# Side-chain replacements in an antibody Fv modelled against Oxygen-regulated protein 1

The target was the doublecortin domain of human Oxygen-regulated protein 1.

Target sequence: RSLVVFRNGDPKTRRAVLLSRRVTQSFEAFLQHLTEVMQRPVVKLYATDGRRVPSLQAVILSSGAVVAAGREPFKPGNYD

Starting Fv, numbered sequentially along each chain: VH: EVTLKESGPALVKPTQTLTLTCTFSGFSLSASGFVSGWIRQPPGKALEWLANIFFIDIEEYNPSLKNRLTISKDTSKNQVVLTMTNMDPVDTATYYCARERFSAFDVWGQGTMVTVSS VL: DIQMTQSPSSLSASVGDRVTITCLASEDIDGDLAWYQQKPGKAPKLLIYAADNLESGVPSRFSGSGSGTDYTLTISSLQPEDFATYYCQQLFSLPLTFGGGTKVEIK

In silico complex, binder last:
């Protein structure tokens, strides 16, 4: 089971990320994994429409895509 | 139990470069996914965030000080290091290292006072 | 930069009083706010993270609330050990700015 992760403000930068048990032990662990994958700080997640994704449960219930952000506001874009 | 301790010079002359070291105990930086950073506080004044470093050596800097700051990690010594160039008397402050979790600094060192004067 | 405006800058209160400290962000910070207590000569101590989550080991008389730009730290019944300076901090966007502090003194 995988998730498409976009870089906030750069819809062209996207990664497919496997939702394995190792990286989904906690939301903090998942954000740390995304920081490593994206090679930039990931401290919050958004849905592609800009709603905050605050938990692993919200990631699991998502439409299969999220936007990874560092210390900045959500930047609207064509995340498809 | 995780503890942090700052070390470095107590006195620095104007224009010199300050190097501060934060040593972690009870936690290994080689196994960490946590964020660590530096905050300073001039005497009698508010706290000012300086820089953060992530587990994989990704860095965040206060933009007002970006050209003067370098943060790094030495996992073999379990240390985080802050370098600040071109010190000025206005930089006189207590410098704290801290660990960030859950979007808050949850563990702080005791702080080290750095005085910048001729 | 997101400016954090704390009020009041100082207050005097008696043991047992309910104390309210406010923090106003210049922009929406979506609950990415922490509260710290600092006693003279000591490092800050985390009280509240993510606006309303009580840090482990912190007495339940401390609580945080708020959303958007407006945040509040409440001490429901002030104790002698609570006389300190309190700071808020936003961690939503860089730089991770602190409020100016609120000094709580014995009346």
């Amino acid at each position: 089971r995988s998730l498409v992760v976009f870089r906030n403000g750069d819809p062209k930068t996207r990664r497919a990320v496997l939702l394995s048990r190792r990286v989904t032990q906690s939301f903090e662990a998942f954000l740390q994994h995304l920081t490593e994958v994206m090679q930039r700080p990931v401290v919050k997640l958004y849905a592609t429409d800009g709603r905050r994704v605050p938990s692993l449960q919200a990631v699991i219930l998502s439409s299969g895509a999220v936007v990874a952000a560092g210390r900045e506001p959500f930047k609207p874009g064509n995340y498809d | 139990e995780v503890t942090l301790k700052e070390s470095g010079p107590a006195l620095v002359k104007p224009t010199q470069t300050l190097t501060l070291t934060c040593t972690f105990s009870g936690f290994s930086l080689s196994a960490s996914g946590f964020v660590s950073g530096w905050i300073r506080q001039p005497p009698g004044k508010a706290l000012e965030w300086l820089a953060n470093i992530f587990f994989i050596d990704i860095e965040e800097y206060n933009p007002s000080l970006k050209n003067r700051l370098t943060i790094s990690k030495d996992t073999s010594k379990n240390q985080v290091v802050l370098t600040m160039t071109n010190m000025d008397p206005v930089d006189t402050a207590t410098y704290y290292c801290a660990r960030e979790r859950f979007s808050a600094f949850d563990v702080w060192g005791q702080g080290t006072m750095v005085t910048v004067s001729s | 930069d997101i400016q954090m405006t704390q009020s009041p800058s100082s207050l005097s209160a008696s043991v047992g009083d309910r104390v309210t400290i406010t923090c106003l962000a210049s922009e929406d910070i979506d609950g990415d706010l922490a509260w710290y207590q600092q006693k003279p000569g000591k490092a800050p101590k985390l009280l509240i993270y993510a606006a309303d989550n009580l840090e482990s080991g912190v007495p339940s008389r401390f609580s945080g609330s708020g959303s958007g730009t407006d945040y509040t730290l409440t001490i429901s019944s002030l104790q002698p050990e609570d006389f300190a300076t309190y700071y808020c901090q936003q961690l939503f966007s860089l730089p991770l700015t602190f409020g100016g502090g609120t000094k709580v003194e014995i009346k």

All structures were computed, and every binding outcome was a prediction from a modelled interface rather than a measurement.

## The heavy-chain loops along the target helix

Round 1 introduced heavy Phe55→Trp in CDR-H2, where the phenylalanine had no lasting contact with the target. Once this replacement was made, the predicted interaction strengthened, and the variant became the parent for further changes. The tryptophan lay against target Gln32, Thr35 and Glu36 and hydrogen-bonded to Glu36, as did heavy Ser32, although heavy Gly33 lost its backbone bond to target Gln32. The indole's greater reach and NH donor probably explained its advantage over phenylalanine.

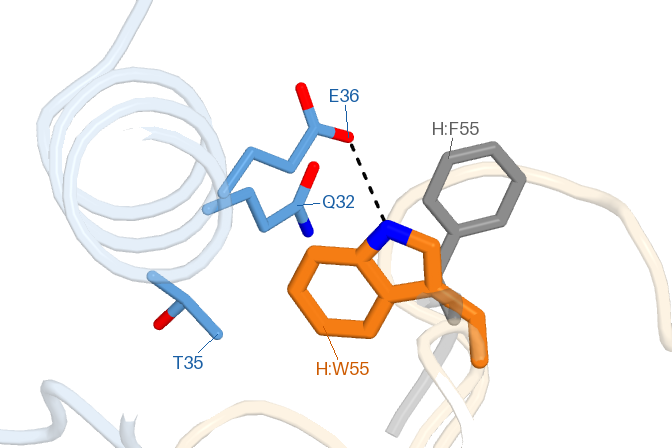
Heavy Phe55→Trp beside target Gln32, Thr35 and Glu36, with the old side chain gray, the new one orange and target residues blue. Only one of the repeated predictions is pictured each time, with dashes for its possible hydrogen bonds; the text follows the consensus of the predictions, so the two can differ.

Round 2 tested heavy Ile58→Tyr/Phe102→Arg. The isoleucine had rested on target Gln39, Arg40 and Pro41, and the CDR-H3 phenylalanine on target Glu28. With both replacements in place, the target was predicted to be engaged better, and both were carried forward. Tyr58 retained target Arg40 and Pro41, Arg102 only grazed target Glu28, and heavy Ile56 and Ser103 reached target Arg40 and Arg71, respectively. Aromatic packing on proline or positive charge near glutamate may have helped, but neither replacement was tested alone.

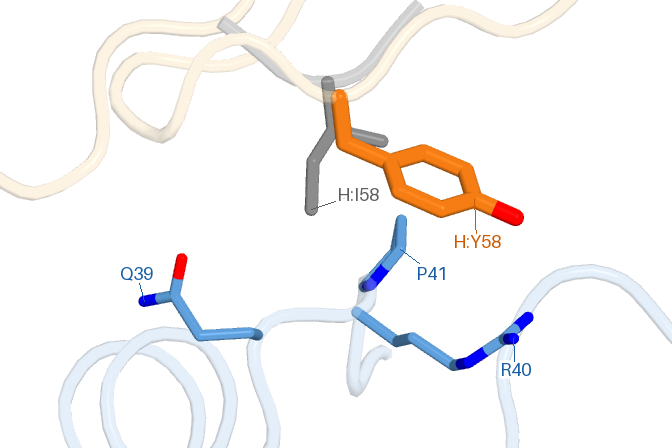
Heavy Ile58→Tyr with target Gln39, Arg40 and Pro41.

In round 3, heavy Arg101→Ser replaced a residue that packed against target Glu28 and formed a salt bridge with it. The predicted outcome for engagement was essentially no change, and the parent was kept. Serine hydrogen-bonded to the same glutamate, suggesting that this charge pair was dispensable.

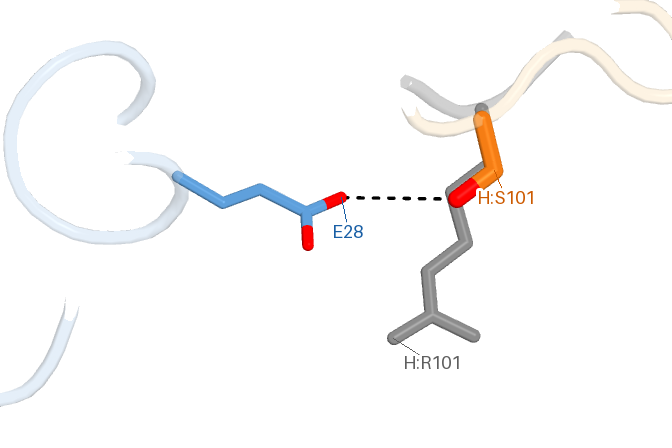
Heavy Arg101→Ser with target Glu28.

## CDR-L1 and the heavy-chain flank

Round 4 combined heavy Trp55→Gly/light Asp30→Glu. The tryptophan had covered target Gln32, Thr35 and Glu36, while the aspartate paired with target Arg52. Set against the parent, the variant was predicted to be an equivalent binder and was not adopted. Glycine gave up the helix contacts, whereas the longer glutamate kept the salt bridge and added packing and a hydrogen bond with target Tyr46. A gain on one chain may have offset a loss on the other.

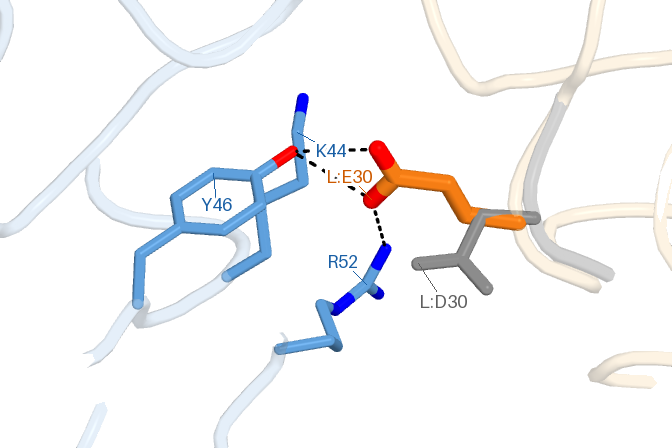
Light Asp30→Glu with target Lys44, Tyr46 and Arg52.

Round 5 examined light Asp30→Glu/Leu91→Tyr, altering the partner of target Arg52 and a CDR-L3 residue whose backbone bonded to target Arg71. Engineered into the parent, the pair slightly tightened predicted binding, and this variant became the new parent. Glu30 again reached target Tyr46 while holding Arg52, but Tyr91 only brushed target Arg71. The glutamate's reach was a plausible source of the small gain, although its effect was not isolated.

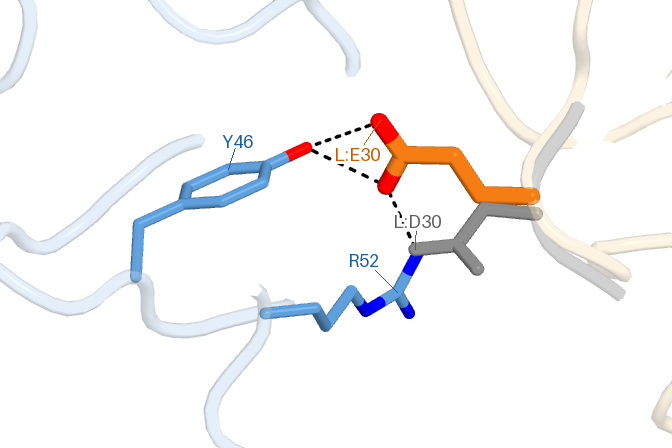
Light Asp30→Glu with target Tyr46 and Arg52.

Round 6 made heavy Ser36→Ala at a CDR-H1 position without persistent target contact. The modelled interface bound about as well as before, and the parent stood. Alanine likewise stayed clear of the target, which probably explained why removing the hydroxyl mattered little.

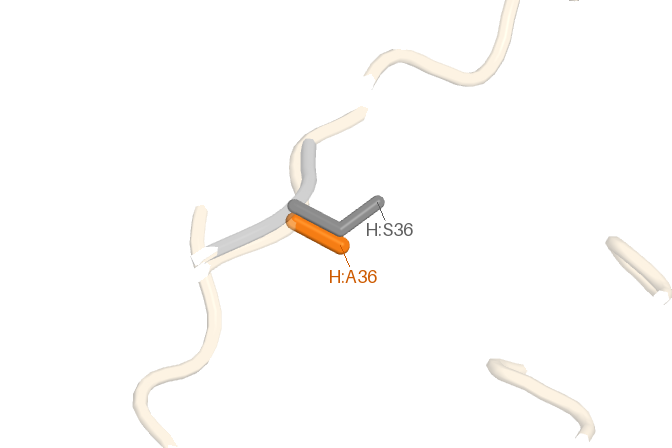
Heavy Ser36→Ala, with no target residue near enough to be drawn.

Round 7 introduced heavy Arg101→Tyr, where the arginine by now only skimmed target Glu28. The predicted interaction persisted essentially unaltered, and the replacement was set aside. Tyrosine was equally marginal, while neighbouring heavy Arg102 formed a salt bridge with target Glu28. Either arginine could apparently serve this acidic residue.

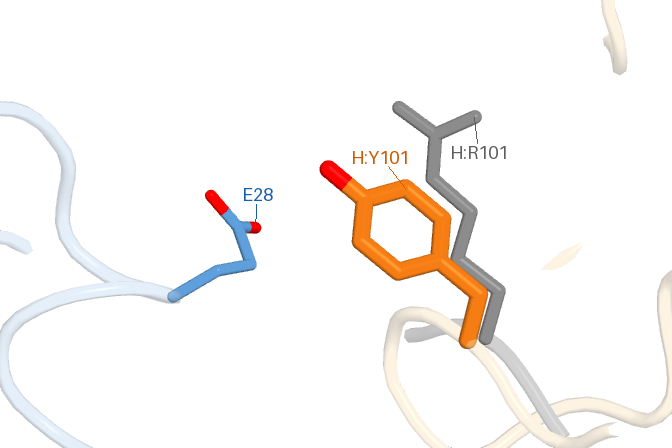
Heavy Arg101→Tyr with target Glu28.

Round 8 tested heavy Gly33→His/light Glu30→Tyr. The glycine had scarcely met target Gln32, and the glutamate had held target Tyr46 and Arg52. With the pair in place, predicted engagement matched that of the parent, which was retained. Histidine packed against target Gln32 and hydrogen-bonded to it and Glu36, whereas tyrosine kept only a glancing contact with target Arg52. New bonds to the helix may have balanced the lost light-chain contacts.

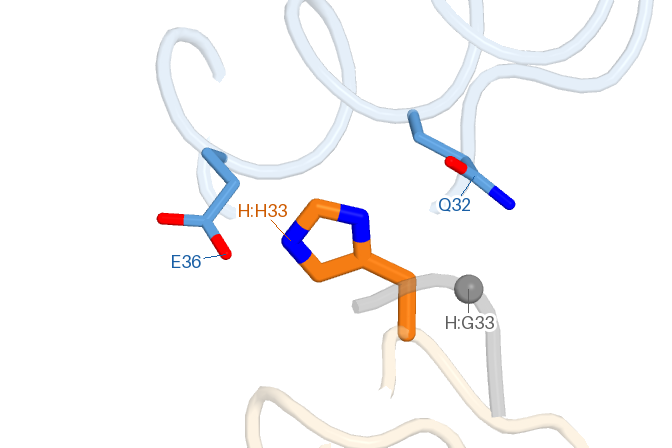
Heavy Gly33→His with target Gln32 and Glu36.

## Around target Arg71 and Pro41

In round 9, heavy Glu100→Tyr replaced the CDR-H3 residue that formed a salt bridge with target Arg71. The predicted outcome for engagement was a loss, so the glutamate stayed. Tyrosine packed against the arginine and hydrogen-bonded to it, but that target residue lost its backbone bond to light Leu94 and its packing with light Leu96. A bulky neutral ring probably both removed charge complementarity and disturbed the arginine's seat between the chains.

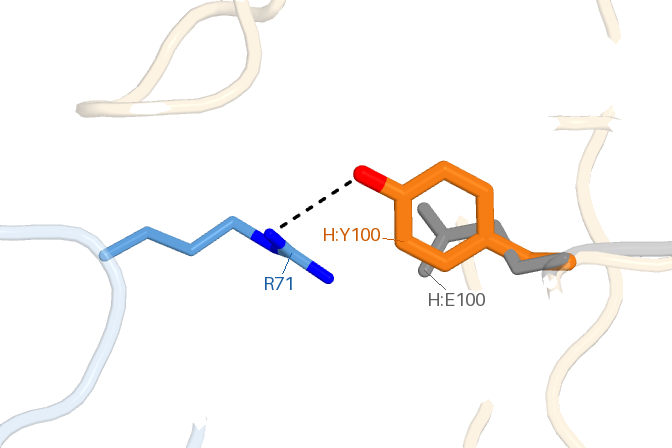
Heavy Glu100→Tyr with target Arg71.

Round 10 examined heavy Asn52→Glu/Arg101→Asn, at positions that lightly touched target Arg71 and Glu28, respectively. Built into the parent, the pair preserved predicted binding and was not carried forward. Glu52 gained packing and a salt bridge with target Arg71, while Asn101 had no stable partner. Another acid perhaps added little to an arginine already paired with heavy Glu100.

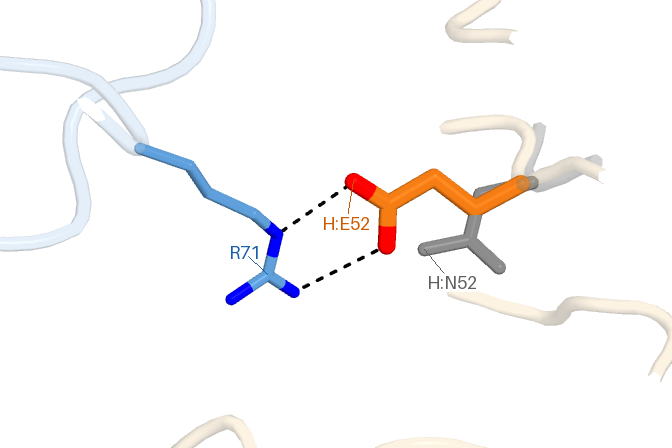
Heavy Asn52→Glu with target Arg71.

Round 11 made heavy Glu60→Met, where the parent's glutamate had only marginal contact with target Pro41 and Arg71. The variant was computed to be an equivalent binder, leaving the parent in place. Methionine settled against target Pro41, a reasonable nonpolar match that was apparently too modest to matter.

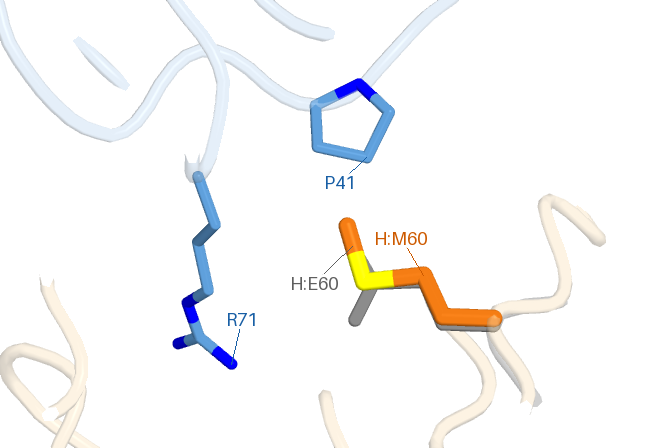
Heavy Glu60→Met with target Pro41 and Arg71.

Round 12 combined heavy Leu29→Ile/Tyr58→Phe. The leucine had no regular target contact, and the tyrosine lay on target Arg40 and Pro41. For this variant, the modelled interface bound no differently, and the parent was kept. Ile29 remained out of contact and Phe58 reproduced the ring's packing, suggesting that the tyrosine hydroxyl was unnecessary.

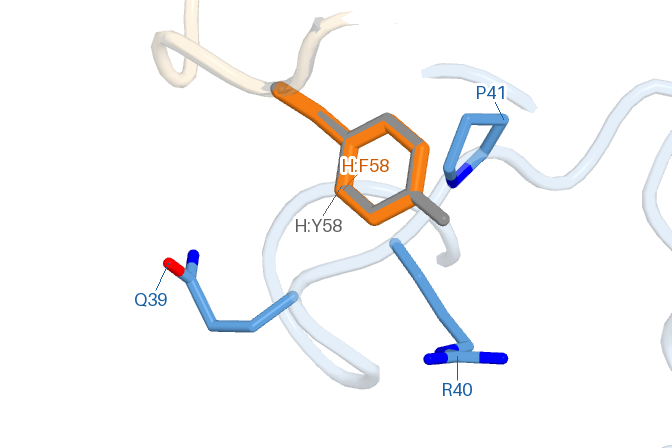
Heavy Tyr58→Phe with target Gln39, Arg40 and Pro41.

Round 13 introduced light Leu94→Trp at a residue that met target Arg71 through both packing and a hydrogen bond between backbones. The predicted interaction remained much the same, and leucine was retained. Tryptophan lost the packing but kept the bond, so the main chain may have been the more important part of this position.

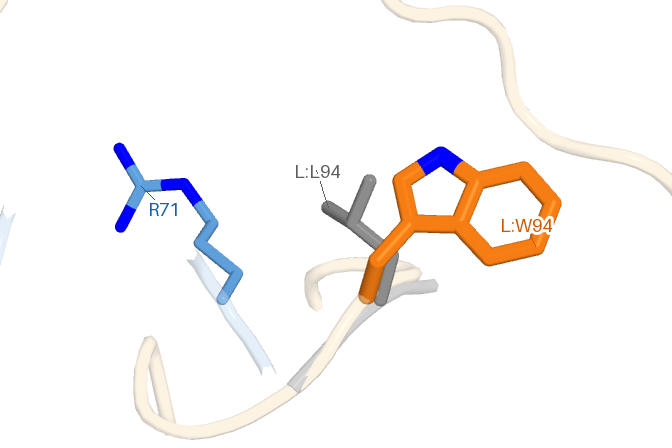
Light Leu94→Trp with target Arg71.

## The tips of CDR-H2 and CDR-L3

Round 14 tested heavy Trp55→Ser/light Phe92→Leu. The tryptophan had lain along the target helix, while the phenylalanine packed against target Lys44, Glu72 and Pro73 and bonded through its backbone to Lys44 and Glu72. With both replacements in place, predicted engagement was worse, and neither was kept. Serine lost touch with the helix, and leucine preserved the backbone bonds but packed only against target Lys44. Thinner packing at both sites was the likely cause, though their shares could not be separated.

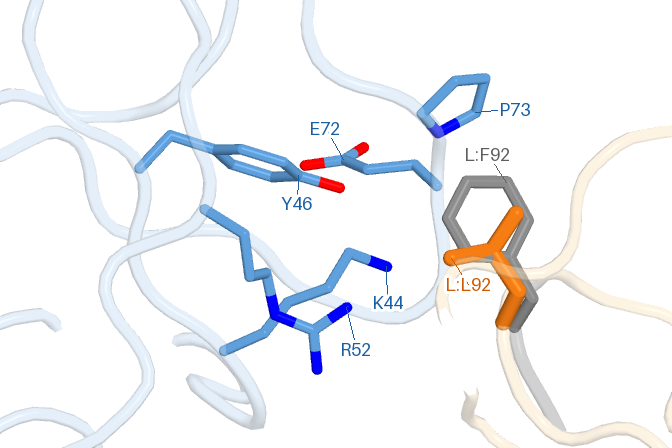
Light Phe92→Leu with target Lys44, Tyr46, Arg52, Glu72 and Pro73.

In round 15, heavy Trp55→His exchanged the ring that spanned target Gln32, Thr35 and Glu36. The computed outcome was no appreciable change, and the parent stood. Histidine contacted only target Glu36, retaining both packing and a hydrogen bond there. A smaller ring seemed sufficient when it carried a donor, which phenylalanine lacked.

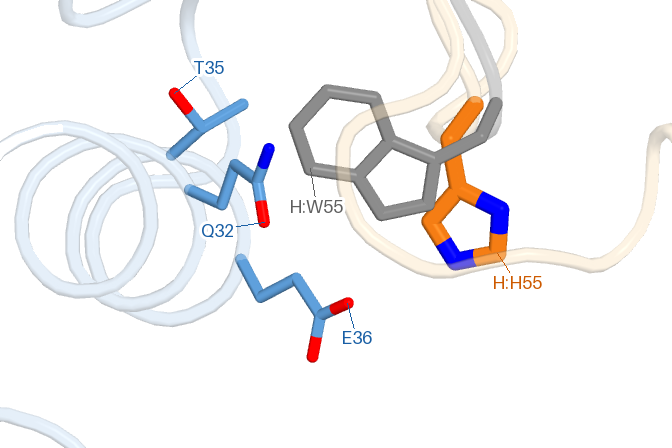
Heavy Trp55→His with target Gln32, Thr35 and Glu36.

Round 16 made heavy Ile56→Tyr, where isoleucine sat against target Thr35, Gln39 and Arg40, at the junction of helix and loop. Engineered into the parent, the replacement greatly loosened predicted binding and was discarded. Tyrosine kept target Thr35 and Arg40 but lost Gln39. Heavy Trp55 also lost its packing on target Gln32 and its bond to Glu36, and heavy Tyr58 parted from target Arg40. The long ring probably did not fit a space suited to a compact branched residue, and displaced its neighbours.

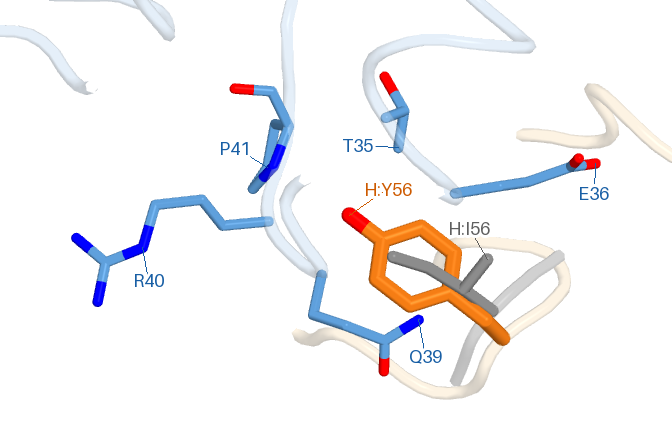
Heavy Ile56→Tyr with target Thr35, Glu36, Gln39, Arg40 and Pro41.

Round 17 examined heavy Trp55→Ser/light Phe92→Met, again replacing the rings on the target helix and on target Lys44, Glu72 and Pro73. Set against the parent, the variant was predicted to be a comparable binder and was not adopted. Serine again made no lasting contact, while methionine kept the backbone bonds and reached target Pro73. Since only light position 92 differed from round 14, the flexible methionine's access to that proline may have made the difference. The result also indicated that heavy Trp55 was not indispensable.

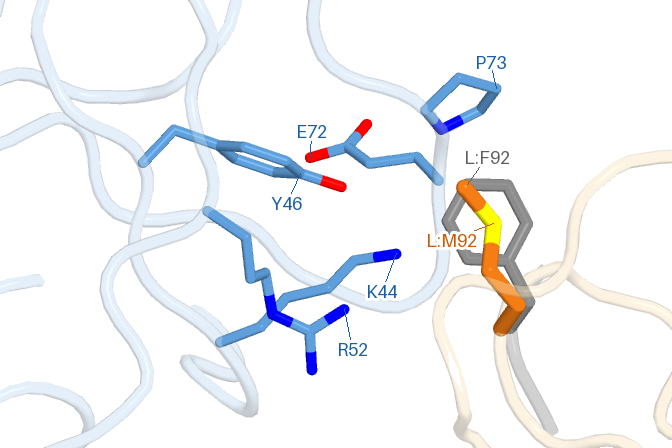
Light Phe92→Met with target Lys44, Tyr46, Arg52, Glu72 and Pro73.

Round 18 combined light Glu30→Asn/Phe92→Lys. The glutamate had engaged target Tyr46 and Arg52, and the phenylalanine target Lys44, Glu72 and Pro73. For this variant, the modelled interface bound far worse, and the parent was kept. Asparagine merely grazed target Arg52, and lysine target Lys44 and Arg71. Light Asp32 also lost its salt bridge to target Arg52, and light Leu94 its backbone bond to target Arg71. Removing an acid while adding a base probably set the light chain against this positively charged surface, though neither replacement could be blamed alone.

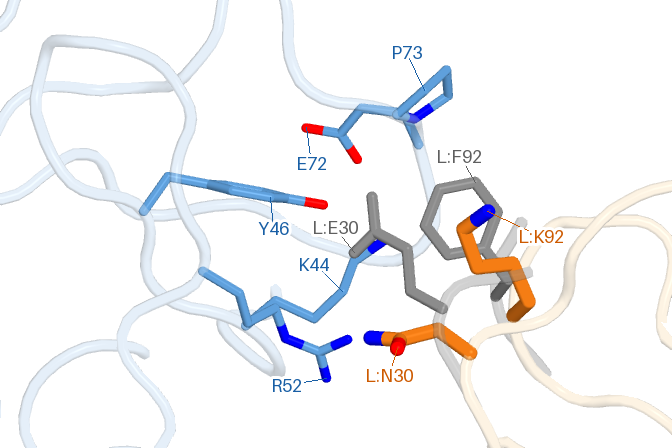
Light Glu30→Asn/Phe92→Lys with target Lys44, Tyr46, Arg52, Glu72 and Pro73.

## The interface as a whole

The best design was the parent established in round 5, carrying heavy Phe55→Trp/Ile58→Tyr/Phe102→Arg and light Asp30→Glu/Leu91→Tyr. It was predicted to bind far better than the starting Fv, and its interface was modelled with confidence.

Its sequence: VH: EVTLKESGPALVKPTQTLTLTCTFSGFSLSASGFVSGWIRQPPGKALEWLANIFWIDYEEYNPSLKNRLTISKDTSKNQVVLTMTNMDPVDTATYYCARERRSAFDVWGQGTMVTVSS VL: DIQMTQSPSSLSASVGDRVTITCLASEDIEGDLAWYQQKPGKAPKLLIYAADNLESGVPSRFSGSGSGTDYTLTISSLQPEDFATYYCQQYFSLPLTFGGGTKVEIK

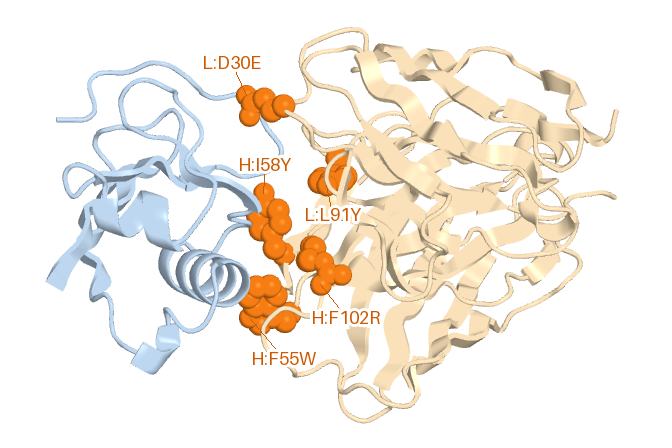
The whole final complex, with the target pale blue, the binder pale orange and side chains that differ from the start as orange spheres.

Along the target helix and adjoining loop, the predictions favored close packing by CDR-H2: a compact isoleucine at heavy 56, tryptophan or histidine over phenylalanine at heavy 55, and possibly an aromatic ring at heavy 58. Opposite the target's basic residues they favored acids, with heavy Glu100 meeting target Arg71, and light Glu30 and Asp32 meeting target Arg52. Light 92 was best served by phenylalanine or methionine, which reached target Pro73 while preserving the backbone bonds, and light Leu94 and Leu96 completed the seat for target Arg71.

Heavy 101 tolerated varied side chains, and extra contacts from heavy 52 or 60 brought no evident benefit. The predictions argued against a bulky ring at heavy 56, against trading the acid at heavy 100 for an aromatic residue, and against making the light-chain loops more positive where they faced target Lys44, Arg52 and Arg71.